Tuning a minibinder against a DUF1488 family protein

The starting design was a 91-residue minibinder that laid its first and third helices, and the loop preceding them, against a mostly helical face of a DUF1488 family protein from Rhodospirillales. All structures and binding outcomes here were computed by a predictive model, not measured.

Target sequence: MPHQKVTAVLLRFLGEAGIYFPDRDAIRFTALSGGDALDCFVTRSALEVIGCSQSDRPAALIARFQQNRALIELAATVKYQRSPAGSVIALEAGDLQDLSQDLTRRLTPSRPGKTFDMEG

Starting binder: MRRRSSLDEIIDEEGLKRLLRQMFRNNSRMVEEAEARGMYSEELRRIMDELRSLMRALEEASGEDAEEIMREIFRRFERVVRMLRRIARRQ

The predicted pose of the binder on its target:
Amino acid sequence: MPHQKVTAVLLRFLGEAGIYFPDRDAIRFTALSGGDALDCFVTRSALEVIGCSQSDRPAALIARFQQNRALIELAATVKYQRSPAGSVIALEAGDLQDLSQDLTRRLTPSRPGKTFDMEG
Amino acid sequence: MRRRSSLDEIIDEEGLKRLLRQMFRNNSRMVEEAEARGMYSEELRRIMDELRSLMRALEEASGEDAEEIMREIFRRFERVVRMLRRIARRQ
């Protein structure tokens, strides 16, 4: 039988500080899906989409991860819901760009004629 | 093509408010850091003042009023990021 009222697949996050993984040039964190652990990564390039400065040091990447944890965890949940079969969730720059578009769309439910360029 | 399915099922109004509070703290920090390095902008300061007022209004709002306020906040976040990136490129 097809699903008629499927609750979104929700992830829980352990809230740990994150660990820099050189092989992926990314910050690793852990999610739980129904008790099963999933490795999550957010790459340097993805973190650069969120912030406005470049950072070369792992400590600065960890700090940016912690400062934006809610956004990054939301991005991981969205990506997992789209493709739940994997055991690893790797967030790339495009995933954060896609989330930004999703947030814009969610916050304009009446569909205005066009998006404004917010020039001062 | 996305519509609203994944976000509507994952994050509610209170979750969006919490997310926007985190983004506001982060934008405030980035603007303060830019100003400390002499990259002063009256326009950035004005936008941050507007954001502060909108964040206060959001705490008292719900439903369609909250949706409109959140939209105005998010548009200003995008502008702050663009301005900070422009300033950073001039280094």
């Amino acid at each position: 039988m097809p699903h008629q009222k499927v609750t979104a697949v929700l992830l829980r996050f352990l809230g740990e500080a994150g660990i820099y993984f050189p092989d992926r040039d990314a910050i690793r964190f852990t999610a739980l899906s129904g008790g099963d652990a999933l490795d999550c990564f957010v790459t340097r390039s993805a973190l650069e989409v969120i912030g406005c400065s470049q950072s070369d040091r792992p400590a600065a990447l960890i700090a940016r991860f912690q400062q934006n944890r809610a956004l990054i965890e939301l991005a991981a949940t969205v990506k997992y819901q789209r493709s739940p079969a994997g055991s690893v969730i790797a967030l790339e720059a495009g995933d954060l760009q896609d989330l930004s578009q999703d947030l814009t769309r969610r916050l304009t439910p009446s569909r205005p004629g066009k998006t404004f360029d917010m020039e001062g | 093509m996305r519509r609203r399915s994944s976000l509507d099922e994952i994050i509610d109004e209170e979750g969006l408010k919490r997310l926007l509070r985190q983004m506001f703290r982060n934008n405030s920090r980035m603007v303060e850091e830019a100003e400390a390095r002499g990259m002063y902008s009256e326009e950035l300061r004005r936008i941050m003042d507007e954001l502060r007022s909108l964040m206060r209004a959001l705490e008292e709002a719900s439903g369609e009023d909250a949706e409109e306020i959140m939209r105005e906040i998010f548009r200003r976040f995008e502008r702050v990021v663009r301005m900070l990136r422009r300033i950073a490129r001039r280094q």

Binder Leu7, Ile10 and Ile11 in the loop, Leu19 in helix 1, and Met70 and Phe74 in helix 3 covered a hydrophobic surface including target Leu71, Leu74, Val78, Leu103 and Leu107. Around it, binder Asp8 and Glu67 formed salt bridges with target Arg106, while binder Gln22 and Arg85 hydrogen-bonded to the target's backbone. Each round mutated the running best, initially this design.

Round 1 combined p.Ile10Leu, p.Gln22Leu and p.Phe74Leu, and predicted binding was greatly reduced. The variant could not be placed reliably. A leucine side chain cannot make the hydrogen bonds that binder Gln22 made to the backbone of target Arg69 and Ala70, but all the mutations altered interface residues, so none can be singled out.

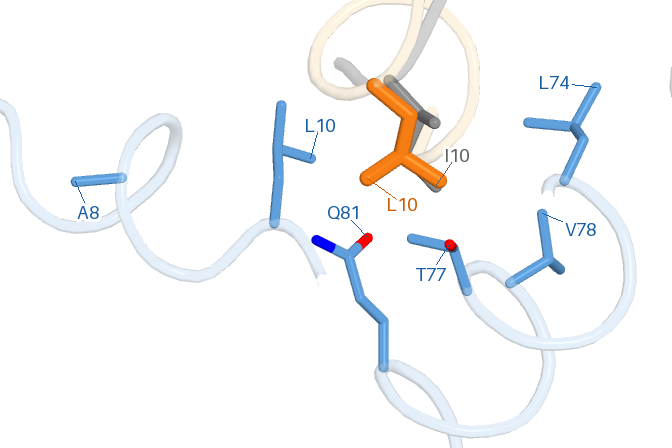
Binder p.Ile10Leu beside target Leu74, Thr77, Val78 and Gln81, with the old side chain gray, the new one orange and target residues blue. Throughout, dashed lines are the polar contacts of just the one model drawn; the description keeps to bonds found in a majority of the models.

Round 2 brought p.Gln22Asp, p.Arg71Glu and p.Arg76Asn, leaving predicted binding essentially unchanged. In a shifted pose, the shorter binder Asp22 kept only its packing on target Ala70. On binder helix 3, Glu71 gained a hydrogen bond to target Ser110, perhaps compensating, while position 76 stayed outside the interface. None of the mutations was kept.

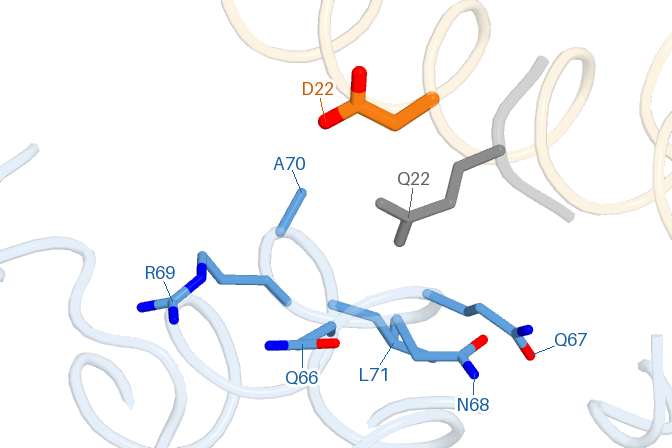
Binder p.Gln22Asp beside target Gln67, Asn68, Arg69 and Ala70.

With p.Ile10Met, p.Arg71Glu and p.Glu78Asp in round 3, predicted binding was again about level. Binder Met10 held target Val78 and Gln81 but let go of target Leu74 and Thr77, and binder Glu71 again reached target Ser110. Shortening binder Glu78 in helix 3 removed only glancing contact. The starting design remained the running best.

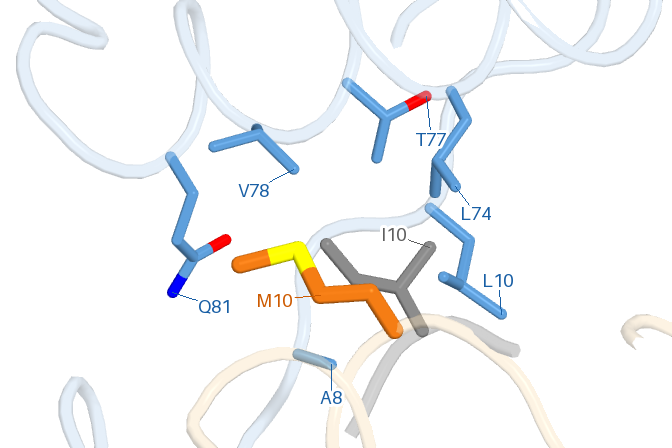
Binder p.Ile10Met with target Leu74, Thr77, Val78 and Gln81.

Round 4 paired p.Arg29Val with p.Glu67Leu and gave a predicted loss. Binder Val29 in helix 1 no longer reached target Gln67, and binder Leu67 merely grazed target Arg106, where glutamate had formed a salt bridge. The pose moved and binder Gln22 lost some packing. Removing the charge pair is a plausible cause, though either mutation could have contributed.

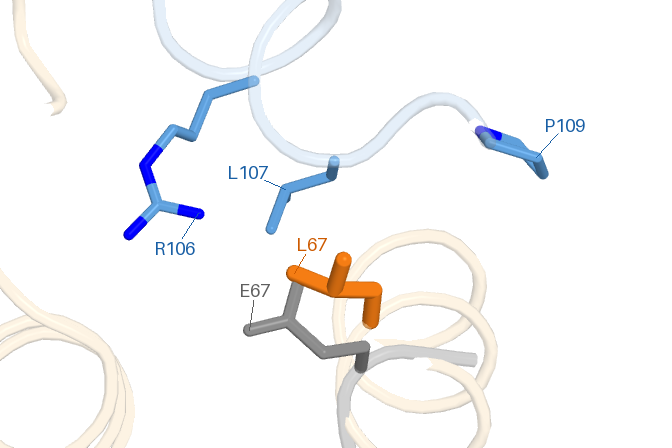
Binder p.Glu67Leu near target Arg106, Leu107 and Pro109.

In round 5, p.Leu19Asp and p.Arg79Leu sharply reduced predicted binding. No dependable pose emerged. Binder Arg79 in helix 3 had made no lasting contact, whereas binder Leu19 had nestled against target Ala70, Leu71 and Leu103. Burying a carboxylate among those nonpolar side chains was probably the greater cost.

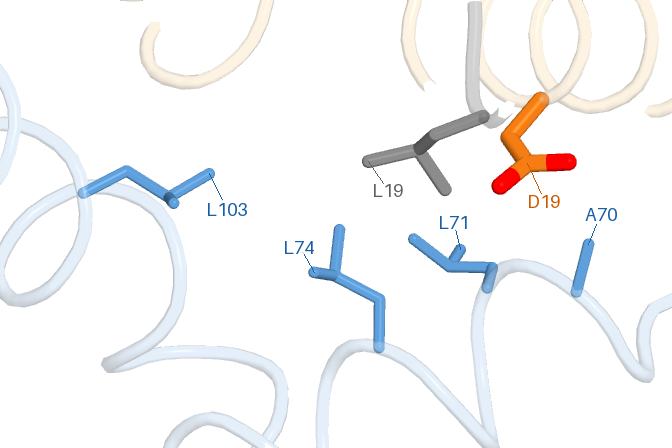
Binder p.Leu19Asp among target Ala70, Leu71, Leu74 and Leu103.

Round 6 introduced p.Asn26Tyr, p.Arg71Lys and p.Arg82Lys, and predicted binding improved. In helix 1, binder Tyr26 exchanged the asparagine's hydrogen bond to target Asn68 for packing against target Gln67 and Asn68, as a broad aromatic ring can do with amides. Binder Lys71 added target Pro109 to its contacts with Leu107 and Thr108, while binder Lys82 stayed clear of the target. Either new patch of packing may have helped. All three mutations entered the running best.

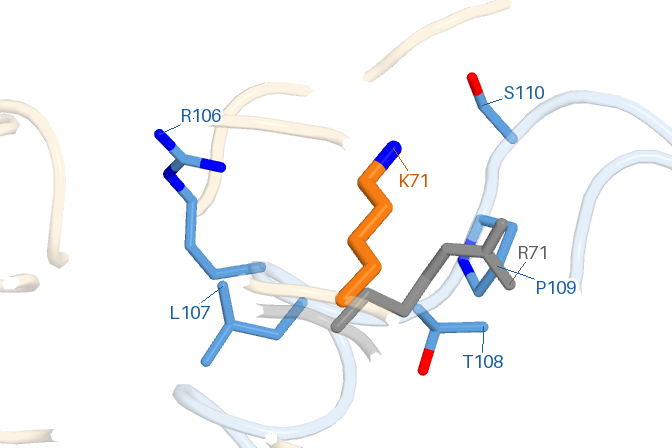
Binder p.Arg71Lys alongside target Leu107, Thr108 and Pro109.

Round 7, with p.Asp8Tyr, p.Gln22Tyr and p.Arg29Lys, produced a large predicted loss. The binder's placement became uncertain. Tyrosine could not replace binder Asp8 as a charge partner for target Arg106, and a ring at binder position 22 may have fitted poorly where glutamine had met the target's backbone.

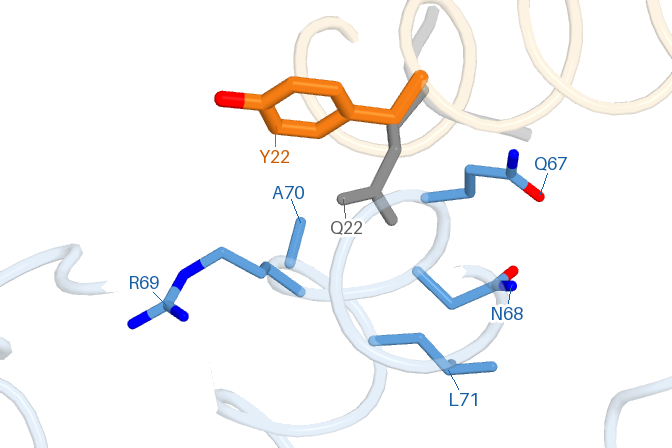
Binder p.Gln22Tyr, overlaid on the earlier pose, near target Asn68, Arg69 and Ala70.

After p.Ile10Phe and p.Leu19Lys in round 8, predicted binding fell steeply. Without a trustworthy pose, only the old contacts offer clues. Lysine would bring a charge to the hydrophobic seat of binder Leu19, and phenylalanine might crowd target Thr77, Val78 and Gln81, where binder Ile10 had rested.

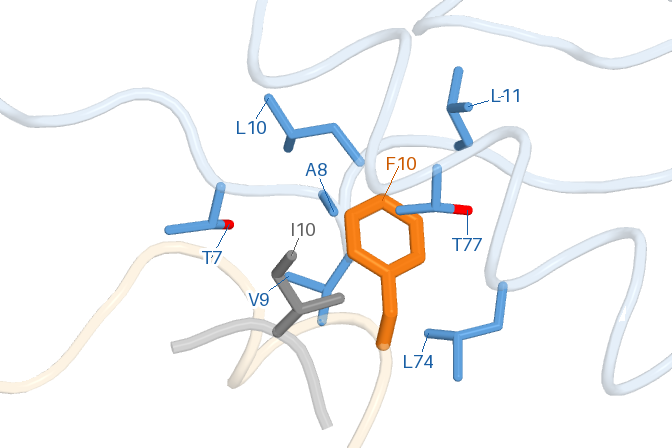
Binder p.Ile10Phe, overlaid on the earlier pose, near target Ala8, Leu10, Leu74 and Thr77.

Round 9 tested p.Glu9Lys and p.Glu67Phe, which reduced predicted binding. Binder Lys9, at a loop position then without a steady partner, only brushed target Thr7 and Leu10. Binder Phe67 packed against target Arg106 and Leu107 but forfeited the salt bridge, and binder Arg85 lost its hydrogen bond to target Gly51. As in round 4, a hydrophobic side chain seemed a poor substitute for Glu67.

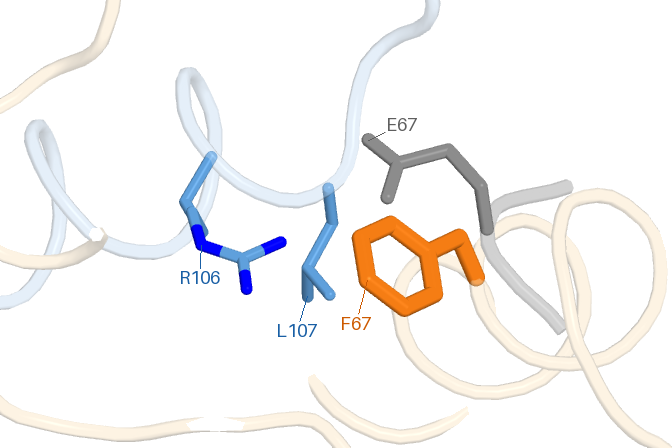
Binder p.Glu67Phe next to target Arg106 and Leu107.

In round 10, p.Leu16Tyr and p.Leu19Tyr led to a heavy predicted loss. On helix 1, binder Tyr16 firmed up light contacts with target Leu103 and Arg106, but binder Tyr19 left target Ala70 and Leu71 for target Leu74. The pose shifted, bringing binder Arg4 near the like charge of target Arg82. The rings were probably too bulky for the original fit.

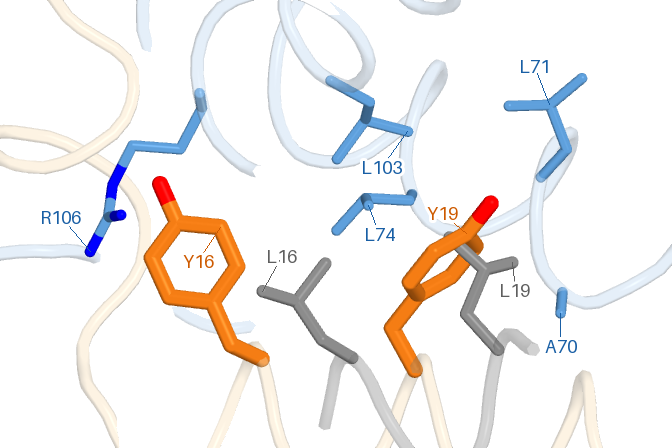
Binder p.Leu19Tyr and p.Leu16Tyr with target Ala70, Leu71, Leu74, Leu103 and Arg106.

Round 11 changed the loop through p.Leu7Tyr and p.Ile11Glu, and predicted binding was much reduced. No clear pose was found. Binder Leu7 had lain against target Asp102 and Leu103, and binder Ile11 against target Leu74, so added bulk and charge probably suited this largely nonpolar patch badly.

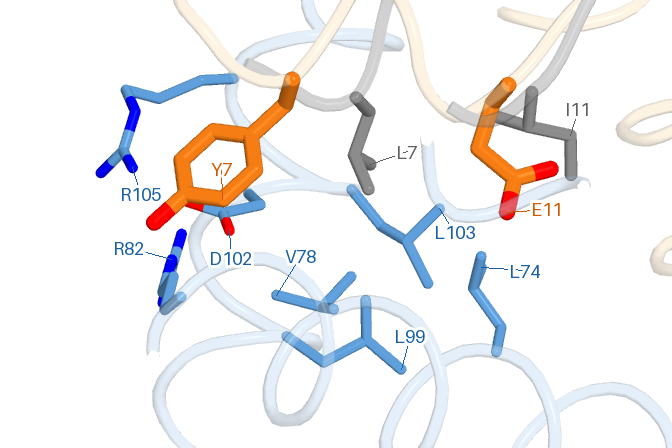
Binder p.Leu7Tyr and p.Ile11Glu, overlaid on the earlier pose, near target Leu74, Asp102 and Leu103.

The mutations of round 12, p.Arg2Trp, p.Glu9Tyr and p.Gln22Phe, also gave a large predicted loss. The complex was poorly defined. Binder Arg2 and Glu9 in the loop had lacked stable contacts, so suspicion falls on binder position 22, where phenylalanine offered no polar group to the target's backbone.

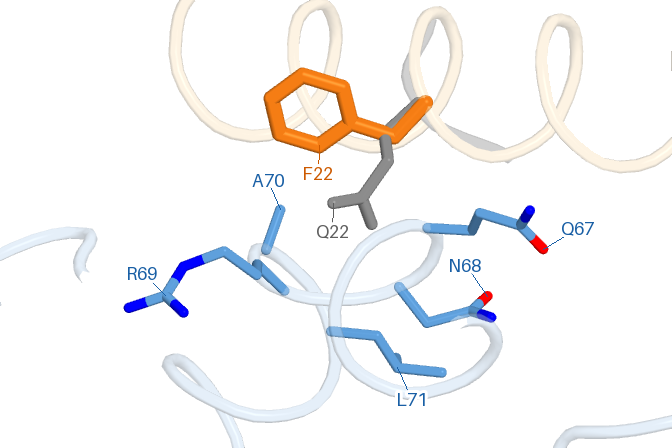
Binder p.Gln22Phe, overlaid on the earlier pose, beside target Asn68, Arg69 and Ala70.

Round 13 combined p.Glu9Pro with p.Phe74Leu for a predicted gain. Binder Pro9 picked up target Ala8 and may have stiffened the loop. The smaller binder Leu74 kept target Leu103 and Leu107 while releasing Thr104. Elsewhere, binder Tyr26 reached target Ile50, and target Leu107 gained packing from binder Glu67 while losing it from binder Lys71. The credit cannot be divided, and both mutations joined the running best.

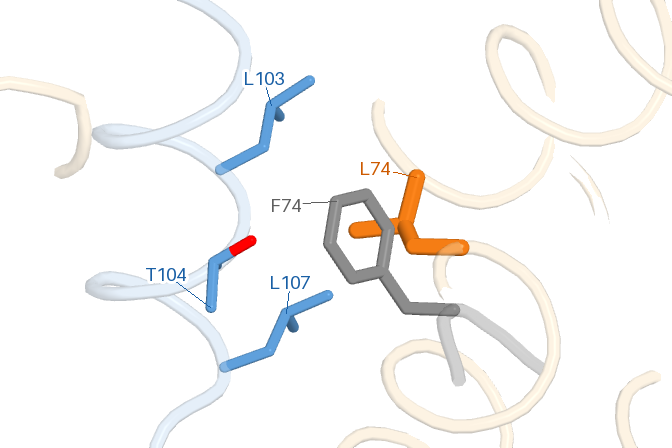
Binder p.Phe74Leu facing target Leu103, Thr104 and Leu107.

With p.Met1Ser and p.Arg2His in round 14, predicted binding was effectively unchanged. At the binder's N-terminus, Met1 had only skimmed target Ser110, and neither new residue engaged the target, so there was apparently little to lose. Neither mutation was retained.

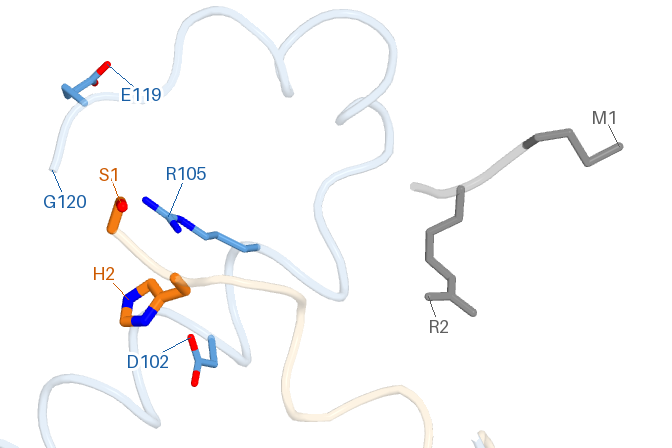
Binder p.Arg2His and p.Met1Ser, with the old binder overlaid on the new pose, near target Asp102, Arg105 and Glu119.

Round 15 tried p.Arg2Gln, p.Ile10Met and p.Leu19Ser, greatly reducing predicted binding. The variant had no convincing placement. Methionine at binder position 10 had been tolerated in round 3, which points toward binder Ser19, probably too small and polar to cover target Leu71 and Leu103.

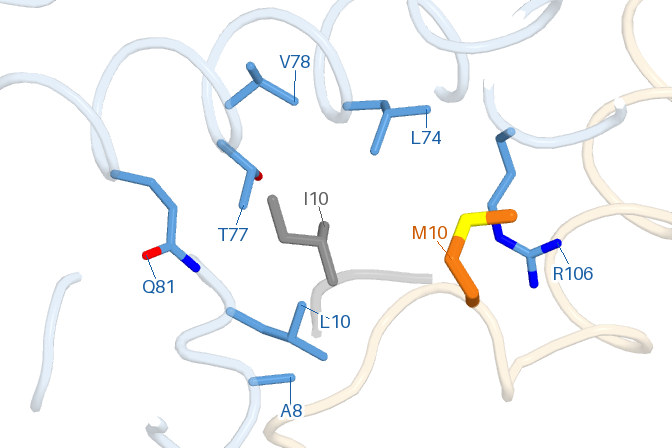
Binder p.Ile10Met, overlaid on the earlier pose, beside target Thr77, Val78 and Gln81.

In round 16, p.Met1Ser, p.Leu19Tyr and p.Tyr26Gln brought a steep predicted loss. The pose was again unresolved. Tyrosine at binder position 19 had already accompanied a large loss, and removing the binder's Tyr26 ring may also have cost its packing against target Ile50, Arg64, Gln67 and Asn68.

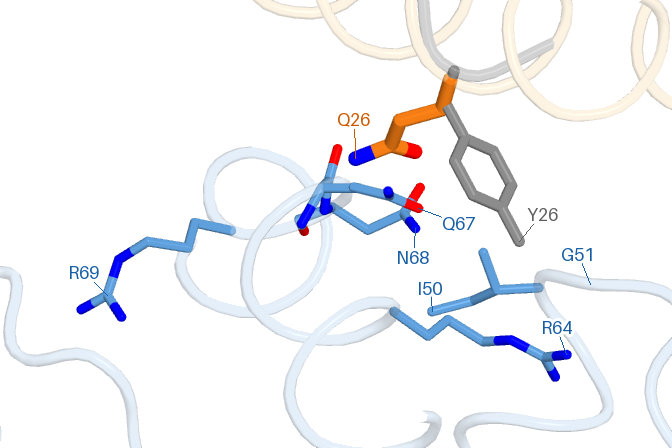
Binder p.Tyr26Gln, overlaid on the earlier pose, among target Ile50, Arg64, Gln67 and Asn68.

Round 17 made p.Arg2Trp, p.Leu16Tyr and p.Lys71Val, and predicted binding dropped sharply. There was no reliable structure to explain why. Binder Lys71 had been only marginally in contact, while binder Leu16 had leaned on target Arg106. Tyrosine there might disturb the arginine's salt bridges, though that is conjecture.

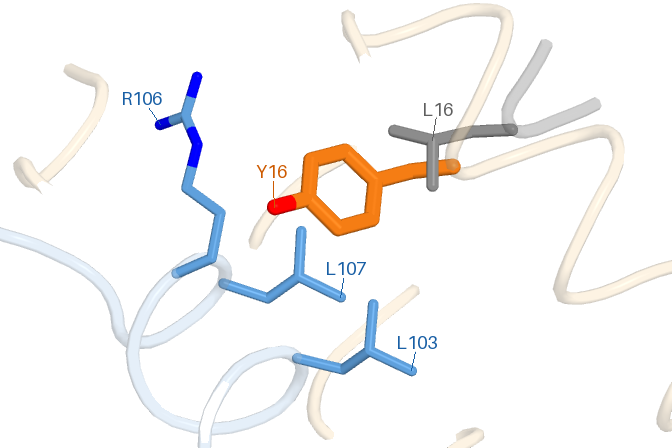
Binder p.Leu16Tyr near target Leu103, Arg106 and Leu107.

For p.Met1Val, p.Pro9Arg and p.Leu19Ala in round 18, the result was a large predicted loss. Binder Val1 made no lasting contact, and binder Arg9 traded target Ala8 for a backbone hydrogen bond to target Gln81. Binder Ala19 lost target Leu71 and Leu103, the pose shifted, and binder Asp8 parted from target Arg106. Alanine probably left the hydrophobic site underfilled.

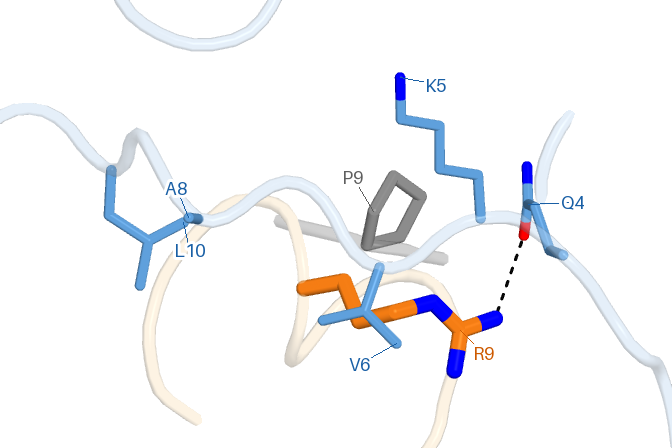
Binder p.Pro9Arg near target Val6, Ala8 and Leu10.

Round 19 paired p.Arg2His with p.Glu72Gln, and predicted binding was reduced. Neither binder position, in the loop and helix 3 respectively, held onto the target before or after, so the contacts do not explain this loss.

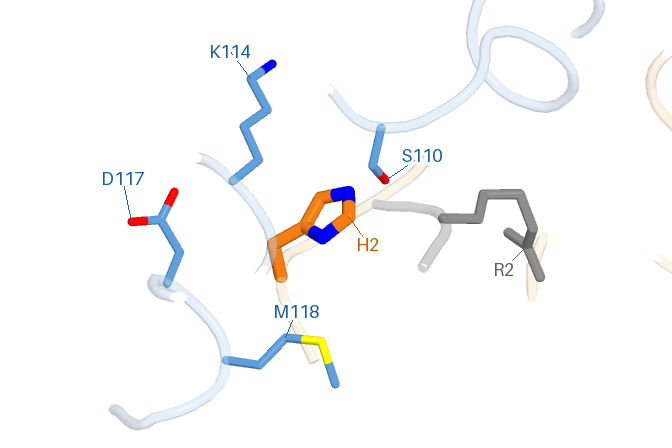
Binder p.Arg2His, with the old binder overlaid on the new pose, near target Ser110, Lys114 and Asp117.

The best design overall came from round 13 and carried p.Glu9Pro, p.Asn26Tyr, p.Arg71Lys, p.Phe74Leu and p.Arg82Lys. Its predicted binding was greatly improved over the start, and its interface was modelled with confidence.

Final binder: MRRRSSLDPIIDEEGLKRLLRQMFRYNSRMVEEAEARGMYSEELRRIMDELRSLMRALEEASGEDAEEIMKEILRRFERVVKMLRRIARRQ

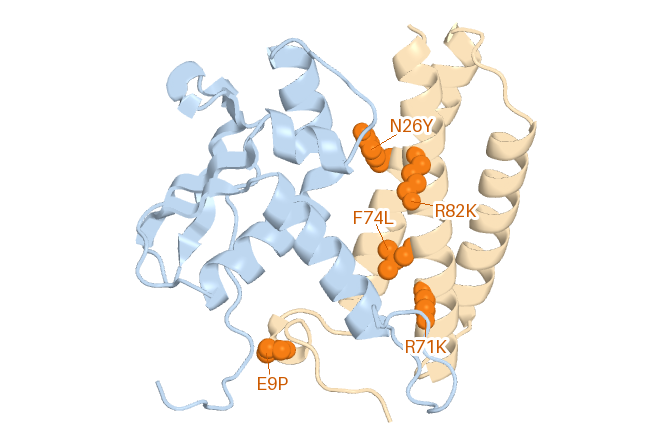
The final complex, with the target pale blue, the binder pale orange and side chains that differ from the start as orange spheres.

For this target, the predictions favor well-fitted aliphatic side chains at the center, although every mutation was tested in company. The strongest case is binder Leu19, against target Ala70, Leu71 and Leu103. Around it, binder Leu7, Ile10, Met70 and Leu74 cover target Val78, Leu103 and Leu107, and binder Leu16 rests on target Arg106.

At the rim, they favor acidic binder residues at 8 and 67 for target Arg106, and a polar residue at 22, where glutamine reached the backbone of target Ala70 and aspartate was tolerated. Binder Tyr26 and Pro9 each added packing as part of a predicted gain. Binder Leu84 and Arg85 held the stretch from target Glu48 to Cys52 but were never varied. The predictions argue against charged, smaller or aromatic residues at binder position 19, hydrophobic replacements at 22 or 67, and tyrosine at 16.